# Nanobody variants against an ABM domain-containing protein

The target is an ABM domain-containing protein from Corallococcus, and the sequence here may be one domain of it. The site is formed mainly by two helical stretches, with an adjoining loop and strand.

Target sequence: MEQAARERITLVEVLERTAPFPVFTATVQAAVQRLESEGVSSLLSIQFHARPDDTEVGVVITFADSRQVMEHIRRISSWPEFKALLGVAKPVDVRVYGRLGEEAQAWLRTMNVVSKVFESPVAGFVR

The binder is a 122-residue nanobody (VHH), which starts as: EVQLLESGGGLVQPGGSLRLSCAASGFSINKNLMSWVRQAPGKGPEWVSGIQPIIDKTYYADSVKGRFTISRDNSKNTLYLQMNSLRAEDTAVYYCAKHYYYYDDGDYYDYRGQGTLVTVSS

Predicted starting complex, target first:
């Protein structure tokens, strides 16, 4: 496994949509647009997938390493776009893939949702 | 205590205009996602328009885009819906609704008022 793939942190989240689908989609699109325009140094990728007739939302987020997770959290904490997301969805489940540093582990413990951490890499690659 | 009071409904001819008001108390409308929802006779609720003041965005259902405008007056803590070019299919009881933030229990509309009736008829 490449060294970069071993350091990568992936979050797989399930959210519950709490607003009408058009409001949810516009809110997510605005947040993603700002994330893209602010640069990608702390965030490699983010994907939201949802269904119009269901409240379940899937999110996949990737970071180069655990330090980038914390930089991302600190960066978005004051954003009105992030606060708006809290008004249209709530987290239900968070799965973490990769080994978190101590600061990110402490942050994960402050989340009030079911979570599971898969910290031991076995195989993989990044192109 | 959260309260929402809709007003401004009435009888209007097709092509006419009305402005609905929603007076809010117990919370600030400039800090909350707010919506207008309507319910036509014999139908389920239909979301019409929303406003998210935190990011200064307004939203509209396709059926009302270009005809309806949502707005607010923060000094009066009042939400408005300006309805132009009204059609018979706009006939409904109109409600304003306050949305939840994360960690609230219940539905994603915390509260709505008793509604105001809009009838579009010749």
């Amino acid at each position: 496994m490449e060294q970069a793939a071993r350091e990568r942190i992936t979050l797989v989240e399930v959210l519950e949509r709490t607003a009408p689908f058009p409001v949810f989609t516009a809110t997510v699109q605005a947040a993603v647009q700002r994330l893209e325009s602010e640069g990608v140094s702390s965030l490699l990728s983010i994907q939201f997938h949802a269904r119009p007739d269901d409240t379940e939302v899937g999110v996949v987020i990737t970071f180069a390493d655990s330090r980038q997770v914390m930089e991302h959290i600190r960066r978005i904490s004051s954003w009105p776009e992030f606060k708006a997301l809290l008004g249209v969805a709530k987290p239900v489940d968070v799965r973490v893939y990769g080994r978190l540093g101590e600061e990110a582990q402490a942050w994960l413990r402050t989340m009030n949702v079911v979570s599971k951490v898969f910290e031991s890499p076995v195989a993989g690659f990044v192109r | 205590e959260v309260q929402l009071l809709e007003s401004g409904g009435g009888l209007v001819q097709p092509g006419g205009s009305l402005r609905l008001s929603c007076a809010a108390s117990g919370f600030s409308i400039n800090k909350n996602l707010m919506s207008w929802v309507r319910q036509a006779p014999g139908k389920g609720p239909e979301w019409v328009s929303g406003i998210q003041p935190i990011i200064d965005k307004t939203y509209y259902a396709d059926s009302v885009k270009g005809r309806f405008t949502i707005s607010r007056d923060n000094s009066k803590n009042t939400l408005y819906l300006q309805m132009n070019s009204l059609r018979a299919e706009d006939t409904a009881v109109y409600y304003c609704a306050k949305h939840y933030y994360y960690y609230d229990d219940g539905d994603y509309y915390d509260y709505r008022g008793q509604g105001t009736l809009v009838t579009v008829s010749s």

Numbering runs sequentially along each chain and follows no antibody scheme. None of these binders has been made or assayed, so every structure and binding effect is a computed prediction.

On one side of the site, the target's loop T18, A19 and P20 leads into a helix bearing P22, V23 and A26. The binder meets this side with L33 in CDR1, framework W47, Y59 in CDR2, and H99 and Y108 in CDR3. The other side runs from target P80 to P91 and faces the binder's Q52, I54 and I55 in CDR2 and Y101 and Y102 in CDR3. Mutations are always in the binder. Each variant is built on and compared with the reference, the best design so far.

1. Does the binder bind the target better with Y103V? No, it is predicted to bind worse, and the starting design remains the reference. Y103 in CDR3 has no steady contact with the target, and the valine variant cannot be placed reliably, so the contacts do not explain the loss.

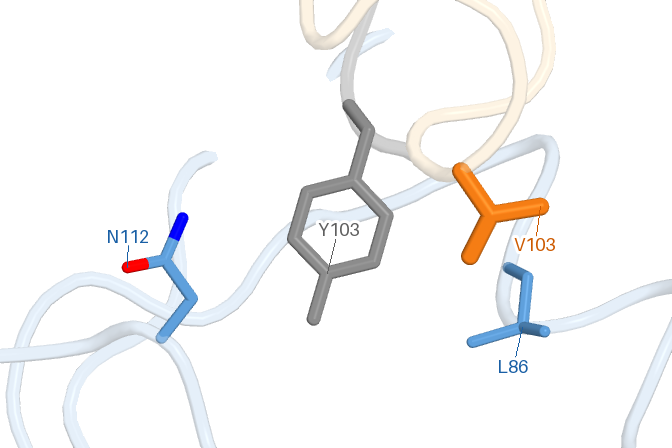
Y103V is overlaid on the reference pose near target L86 and N112, with the old side chain gray, the new one orange and target residues blue. Each close-up shows one of several predicted models, with close polar atoms joined by dashes; the text follows the consensus of the predictions, so the two can differ.

2. Does Q52L/I54T/Y101N give a stronger binder, a weaker binder or no change? A weaker binder is predicted, and the reference stays. Binder Q52 rests on target A84, I54 on target P80 and K83, and Y101 on target K83, L86 and G87. The variant has no dependable pose. Changing three contacts with one helix may loosen that whole side, but no single mutation can be blamed.

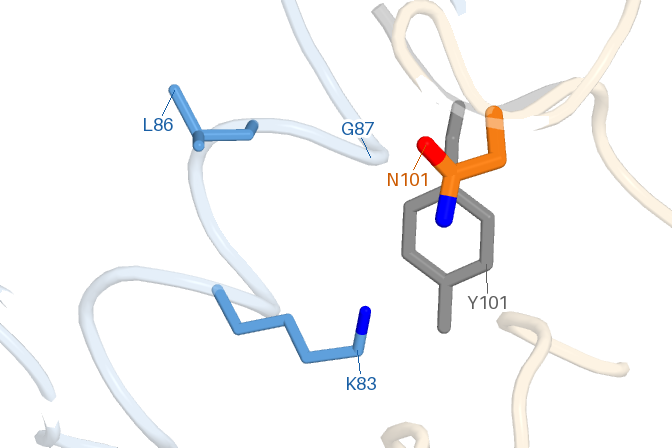
Y101N is shown with target K83, L86 and G87.

3. What does I55V/Y59R/Y102W do to binding? It impairs predicted binding and is set aside. In the reference, I55 lies against target P80, E81 and A84, and Y59 against target V23 and A26. Binder Y102 forms a backbone-to-backbone hydrogen bond with target L86 and touches L86, K90 and P91. Where the new residues sit is uncertain, though added charge at 59 or extra bulk at 102 could be responsible.

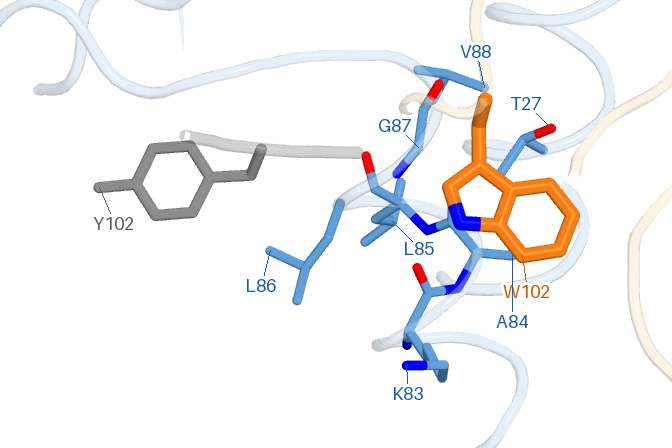
Y102W is overlaid on the reference pose beside target T27 and K83 through V88.

4. How would you describe the impact of L33P/Y100F on binding? Negative, the prediction suggests, so neither mutation is kept. Binder L33 contacts target V23, while Y100 in CDR3 only grazes target G87. No clear binding arrangement emerges for the variant. Proline restricts the backbone and might distort CDR1, but its effect cannot be separated from the loss of the hydroxyl at 100.

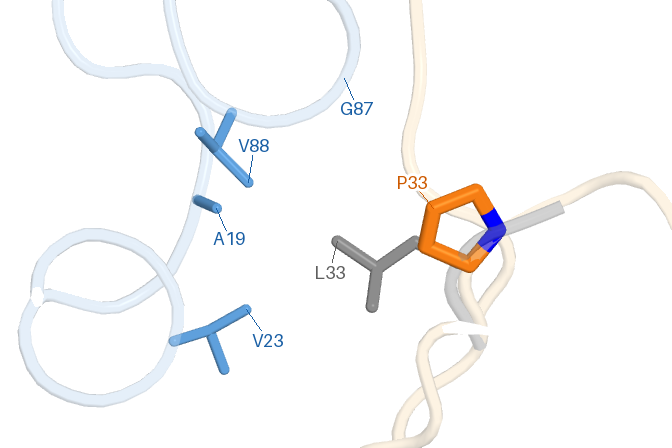
L33P is overlaid on the reference pose near target A19, V23, G87 and V88.

5. Is it true that Y102N/Y103I/Y108S would outperform the reference in binding? False, it is expected to underperform, and the reference holds. Two of the three tyrosines are interface residues: Y102 against target L86, K90 and P91, and Y108 against target T18, A19 and P20. The variant's position is unresolved, but small polar side chains would plausibly cover these surfaces less well than aromatic rings do.

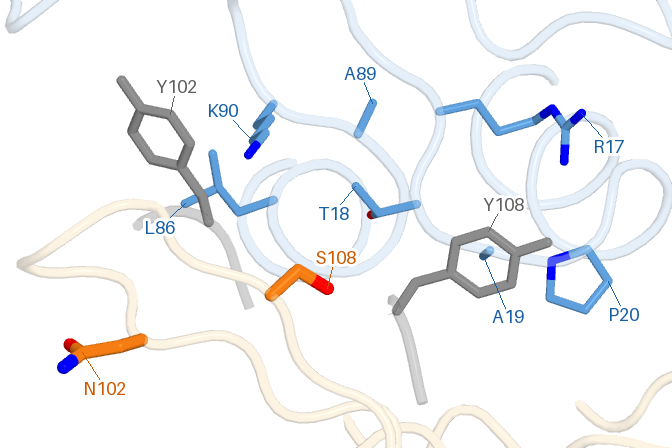
Y102N and Y108S are overlaid on the reference pose with target R17 through P20, L86, A89 and K90.

6. Does the binder bind better with I55E? No, modelled binding is worse, and isoleucine stays. I55 sits against target P80, E81 and A84, whereas the glutamate variant finds no convincing fit. A likely reason is that it brings a negative charge onto a partly nonpolar patch, right beside the target's acidic E81.

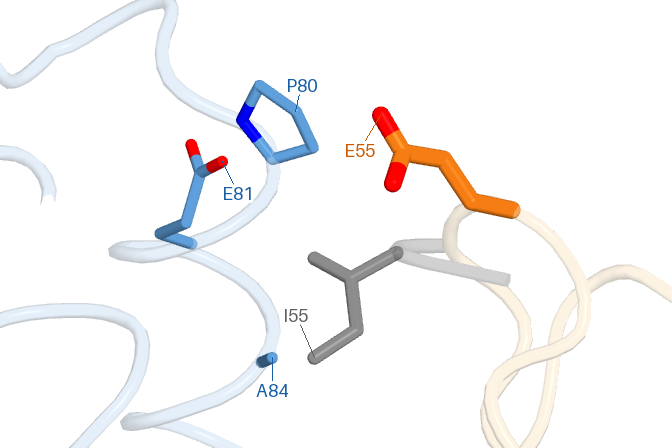
I55E is overlaid on the reference pose next to target P80, E81 and A84.

7. Where does Y101N alone belong: stronger binder, weaker binder or no change? It is a stronger binder by prediction and becomes the reference. The tyrosine lies across target K83, L86 and G87, while asparagine just brushes L86. Binder Y108 also loses contact with target A19 and P20. Reduced contact does not itself explain a gain, though a large ring may be awkward at 101. The loss in variant 2 now points toward Q52L, I54T or the combination of mutations.

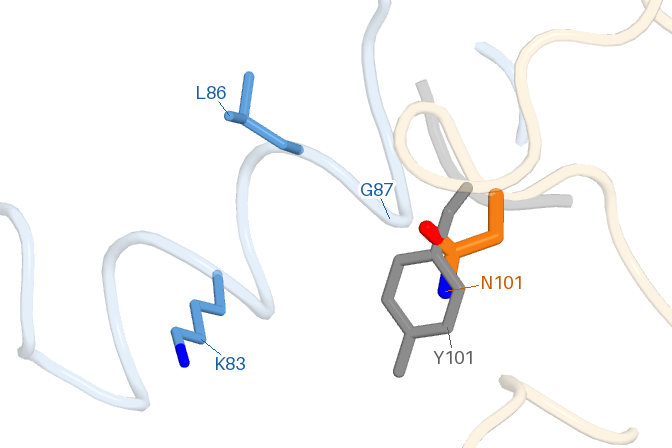
Y101N is shown beside target K83, L86 and G87.

8. What does L33Y/Y102F do to binding? It greatly impairs computed binding, and the reference is unchanged. Beforehand, L33 touches target V23, and Y102 lies on target L86 and P91 with its backbone bonded to L86. The variant yields no trustworthy pose. A ring at 33 may crowd the interface, or the hydroxyl at 102 may matter here, and the pair cannot tell us which.

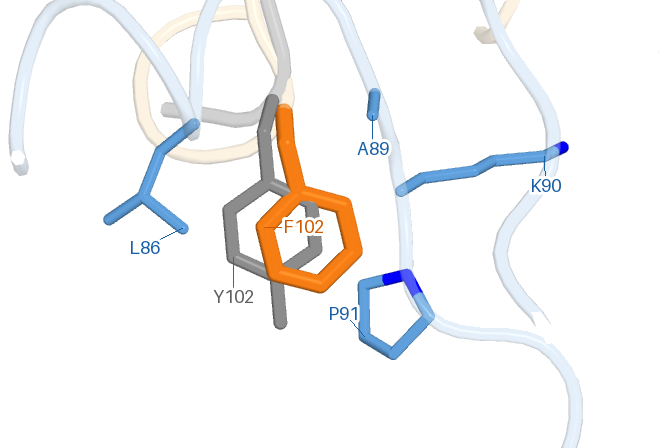
Y102F is shown with target L86, A89, K90 and P91.

9. How would you describe the impact of I55V/Y100P? Strongly positive, as predicted binding goes, and this variant becomes the reference. Valine keeps the contacts that I55 has with target P80 and A84. Y100, which by now rests on target T18 and K90, gives way to a proline that skims target L86 and G87. Nearby, binder N101 gains contact with target G87, and binder Y103 reaches target F82 and hydrogen-bonds to the backbone of target S77. Binder H99 loses its packing against target P20, as does Y102 against target L86. Proline may set CDR3 in a favorable shape, although neither mutation is tried alone.

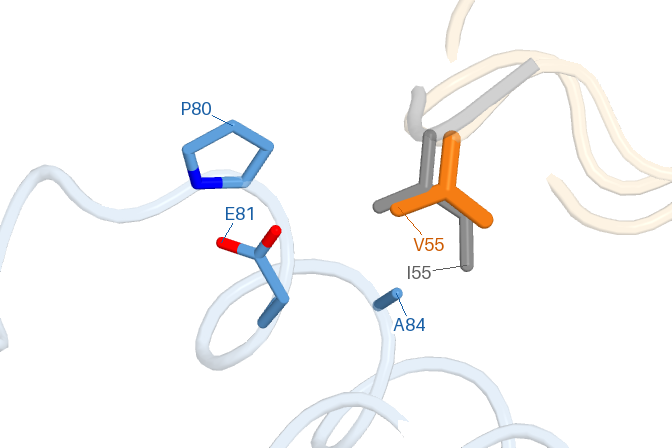
I55V is shown with target P80, E81 and A84.

10. Is it true that N101L would outperform the reference? False, its predicted binding falls far short, so asparagine stays. N101 sits against target G87, and the leucine variant cannot be positioned with confidence. Glycine has no side chain, so position 101 lies close to the target's backbone, where a bulkier, nonpolar group may fit poorly.

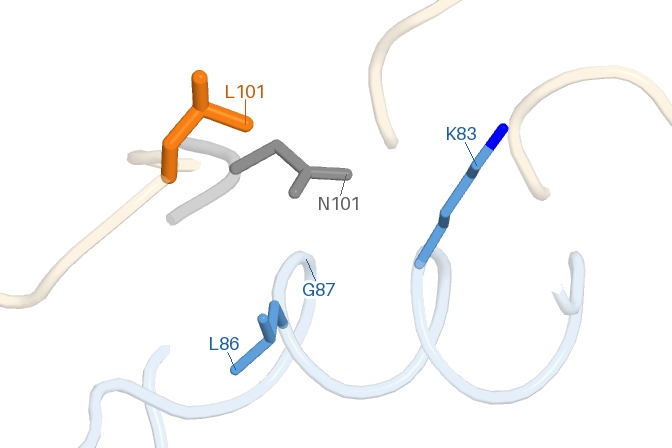
N101L is overlaid on the reference pose near target K83, L86 and G87.

11. Does the binder bind better with Y59R alone? No, it is predicted to bind far worse, and tyrosine is retained. Y59 covers target V23 and A26, while the arginine variant has no settled placement. These small hydrophobic side chains probably suit an aromatic ring and offer nothing to offset a buried charge. The same mutation may have contributed to the loss in variant 3.

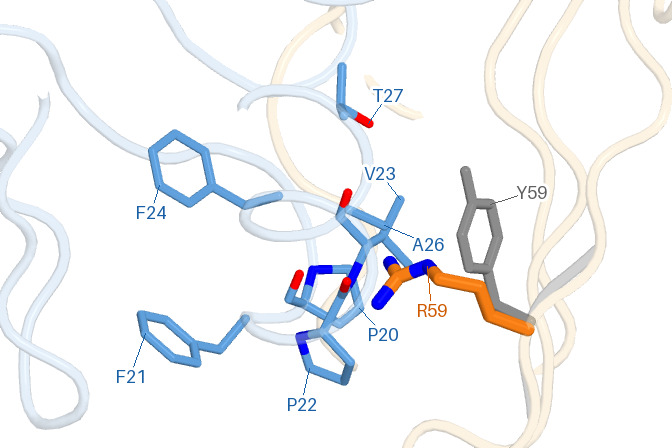
Y59R is overlaid on the reference pose beside target P20 through F24, A26 and T27.

12. Does Y102T make a stronger binder, a weaker binder or no change? A much weaker binder is computed, and the mutation is dropped. Threonine keeps the backbone bond to target L86 and the contact with target K90, and even adds a hydrogen bond to the L86 backbone. However, binder Q52 leaves target A84, N101 leaves target G87, and Y103 loses its bond to target S77. The ring may support the surrounding interface in a way that an extra hydrogen bond cannot replace.

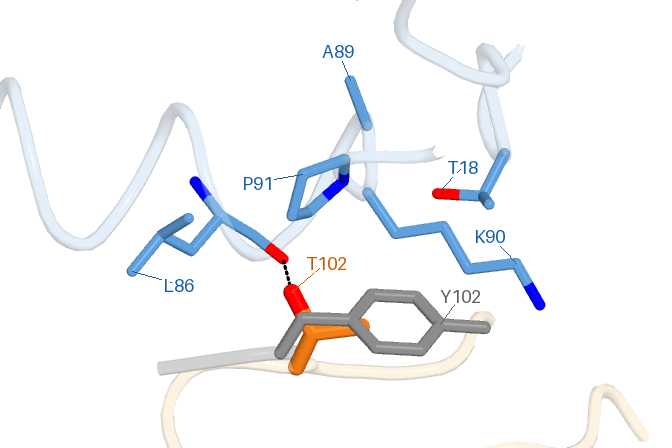
Y102T is shown with target T18, L86, A89, K90 and P91.

13. What does L33I do to binding? It impairs modelled binding, so the reference stands. Isoleucine keeps leucine's contact with target V23 and adds target V88, and binder H99 regains target P20. In exchange, binder W47 loses target V23, I54 loses target P80, and H99 loses a hydrogen bond to the backbone of target T18. Branching closer to the backbone may nudge neighboring residues out of place.

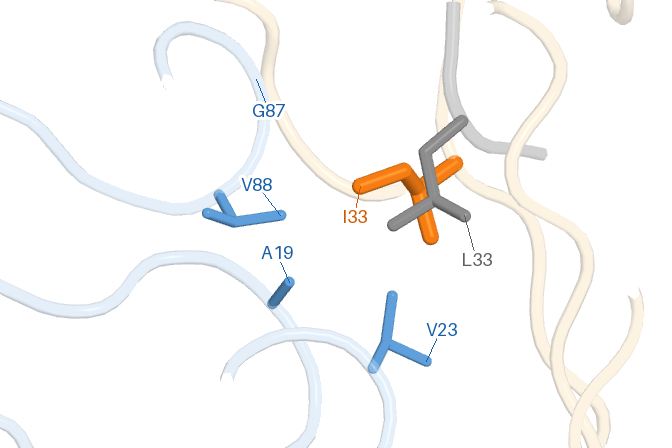
L33I is shown with target A19, V23, G87 and V88.

14. How would you describe the impact of N101W? Strongly negative, according to the prediction, and it is not kept. Asparagine lies against target G87, but no reliable complex emerges with tryptophan. Tyrosine, leucine and tryptophan all fare worse than asparagine here, which suggests a preference for small size, polarity or both.

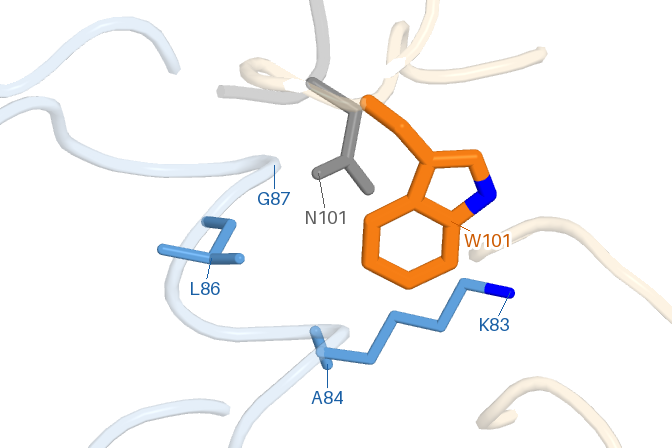
N101W is shown with target K83, A84, L86 and G87.

15. Is it true that L33D/Y102F/Y103D would outperform the reference? True, it is expected to bind better, and it becomes the reference. Position 33 gives up target V23 and only grazes target G87. F102 lies on target L86, K90 and P91 without the earlier backbone bond. D103 makes no lasting contact, where the tyrosine bonds to target S77 and touches F82, K83 and L86. The binder also shifts: its Q52 moves from target A84 to V23 and hydrogen-bonds to target T27, its H99 trades the bond to target T18 for contact with P20, and its I54 leaves target P80. The gain may come from this new seating, and no one mutation can take the credit. Y102F also appears in variant 8, so its company seems to matter.

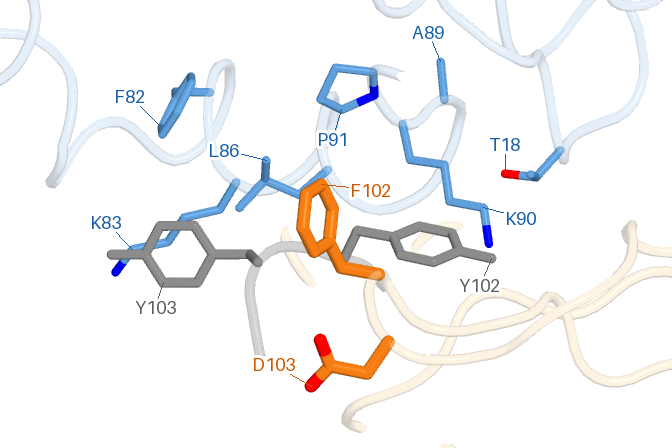
Y102F and Y103D are shown with target T18, F82, K83, L86, A89, K90 and P91.

16. Does the binder bind better with Y59I/H99G? No, predicted binding is far worse, and the reference stays. Y59 covers target V23 and A26, and H99 rests on target P20. The variant's binding geometry is uncertain. Removing both rings probably thins the packing on this side, and glycine may loosen CDR3, but the two effects cannot be separated.

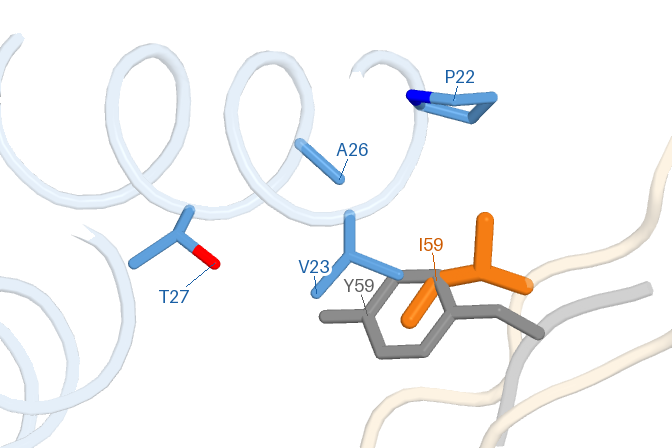
Y59I is shown with target P22, V23, A26 and T27.

The best design overall is variant 15, which carries L33D/I55V/Y100P/Y101N/Y102F/Y103D. It is predicted to bind far better than the start, and its interface is modelled with confidence.

Final sequence: EVQLLESGGGLVQPGGSLRLSCAASGFSINKNDMSWVRQAPGKGPEWVSGIQPIVDKTYYADSVKGRFTISRDNSKNTLYLQMNSLRAEDTAVYYCAKHPNFDDDGDYYDYRGQGTLVTVSS

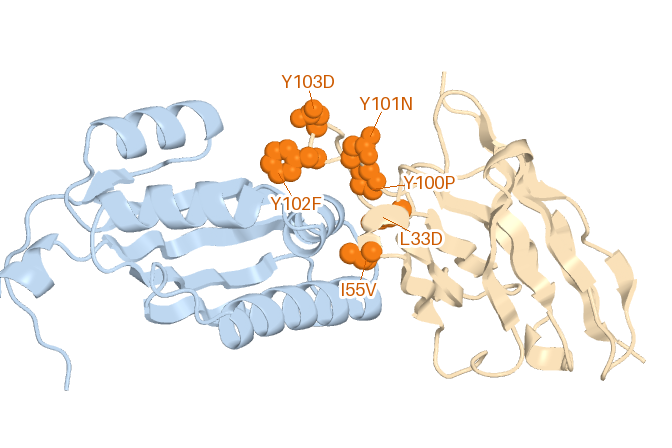
The final complex shows the target in pale blue and the binder in pale orange, with side chains that differ from the start as orange spheres.

Against this target, the predictions favor rings over the largely nonpolar surface from T18 to A26. Binder W47, never varied here, covers target P20, P22 and V23, while Y59 covers target V23 and A26 and H99 meets target P20. Binder Y108 lies on target A19 and P20 and pairs backbones with target T18, which binder D107 also touches. The amide of binder Q52 adds a hydrogen bond to target T27.

Across the site, they favor aliphatic residues at binder 54 and 55 against target P80, K83 and A84, and a phenylalanine or tyrosine ring at 102 against target L86, K90 and P91. Binder D104 adds a backbone hydrogen bond to target K90. A small polar asparagine is preferred at 101, while proline at 100 and aspartates at 33 and 103 are supported only within their combinations.

The predictions disfavor glutamate at 55, arginine at 59, bulky hydrophobic residues at 101 and small polar residues at 102, as well as isoleucine at 33 and valine at 103. They also favor judging the interface as a whole, since a mutation can add contacts of its own while costing its neighbors theirs.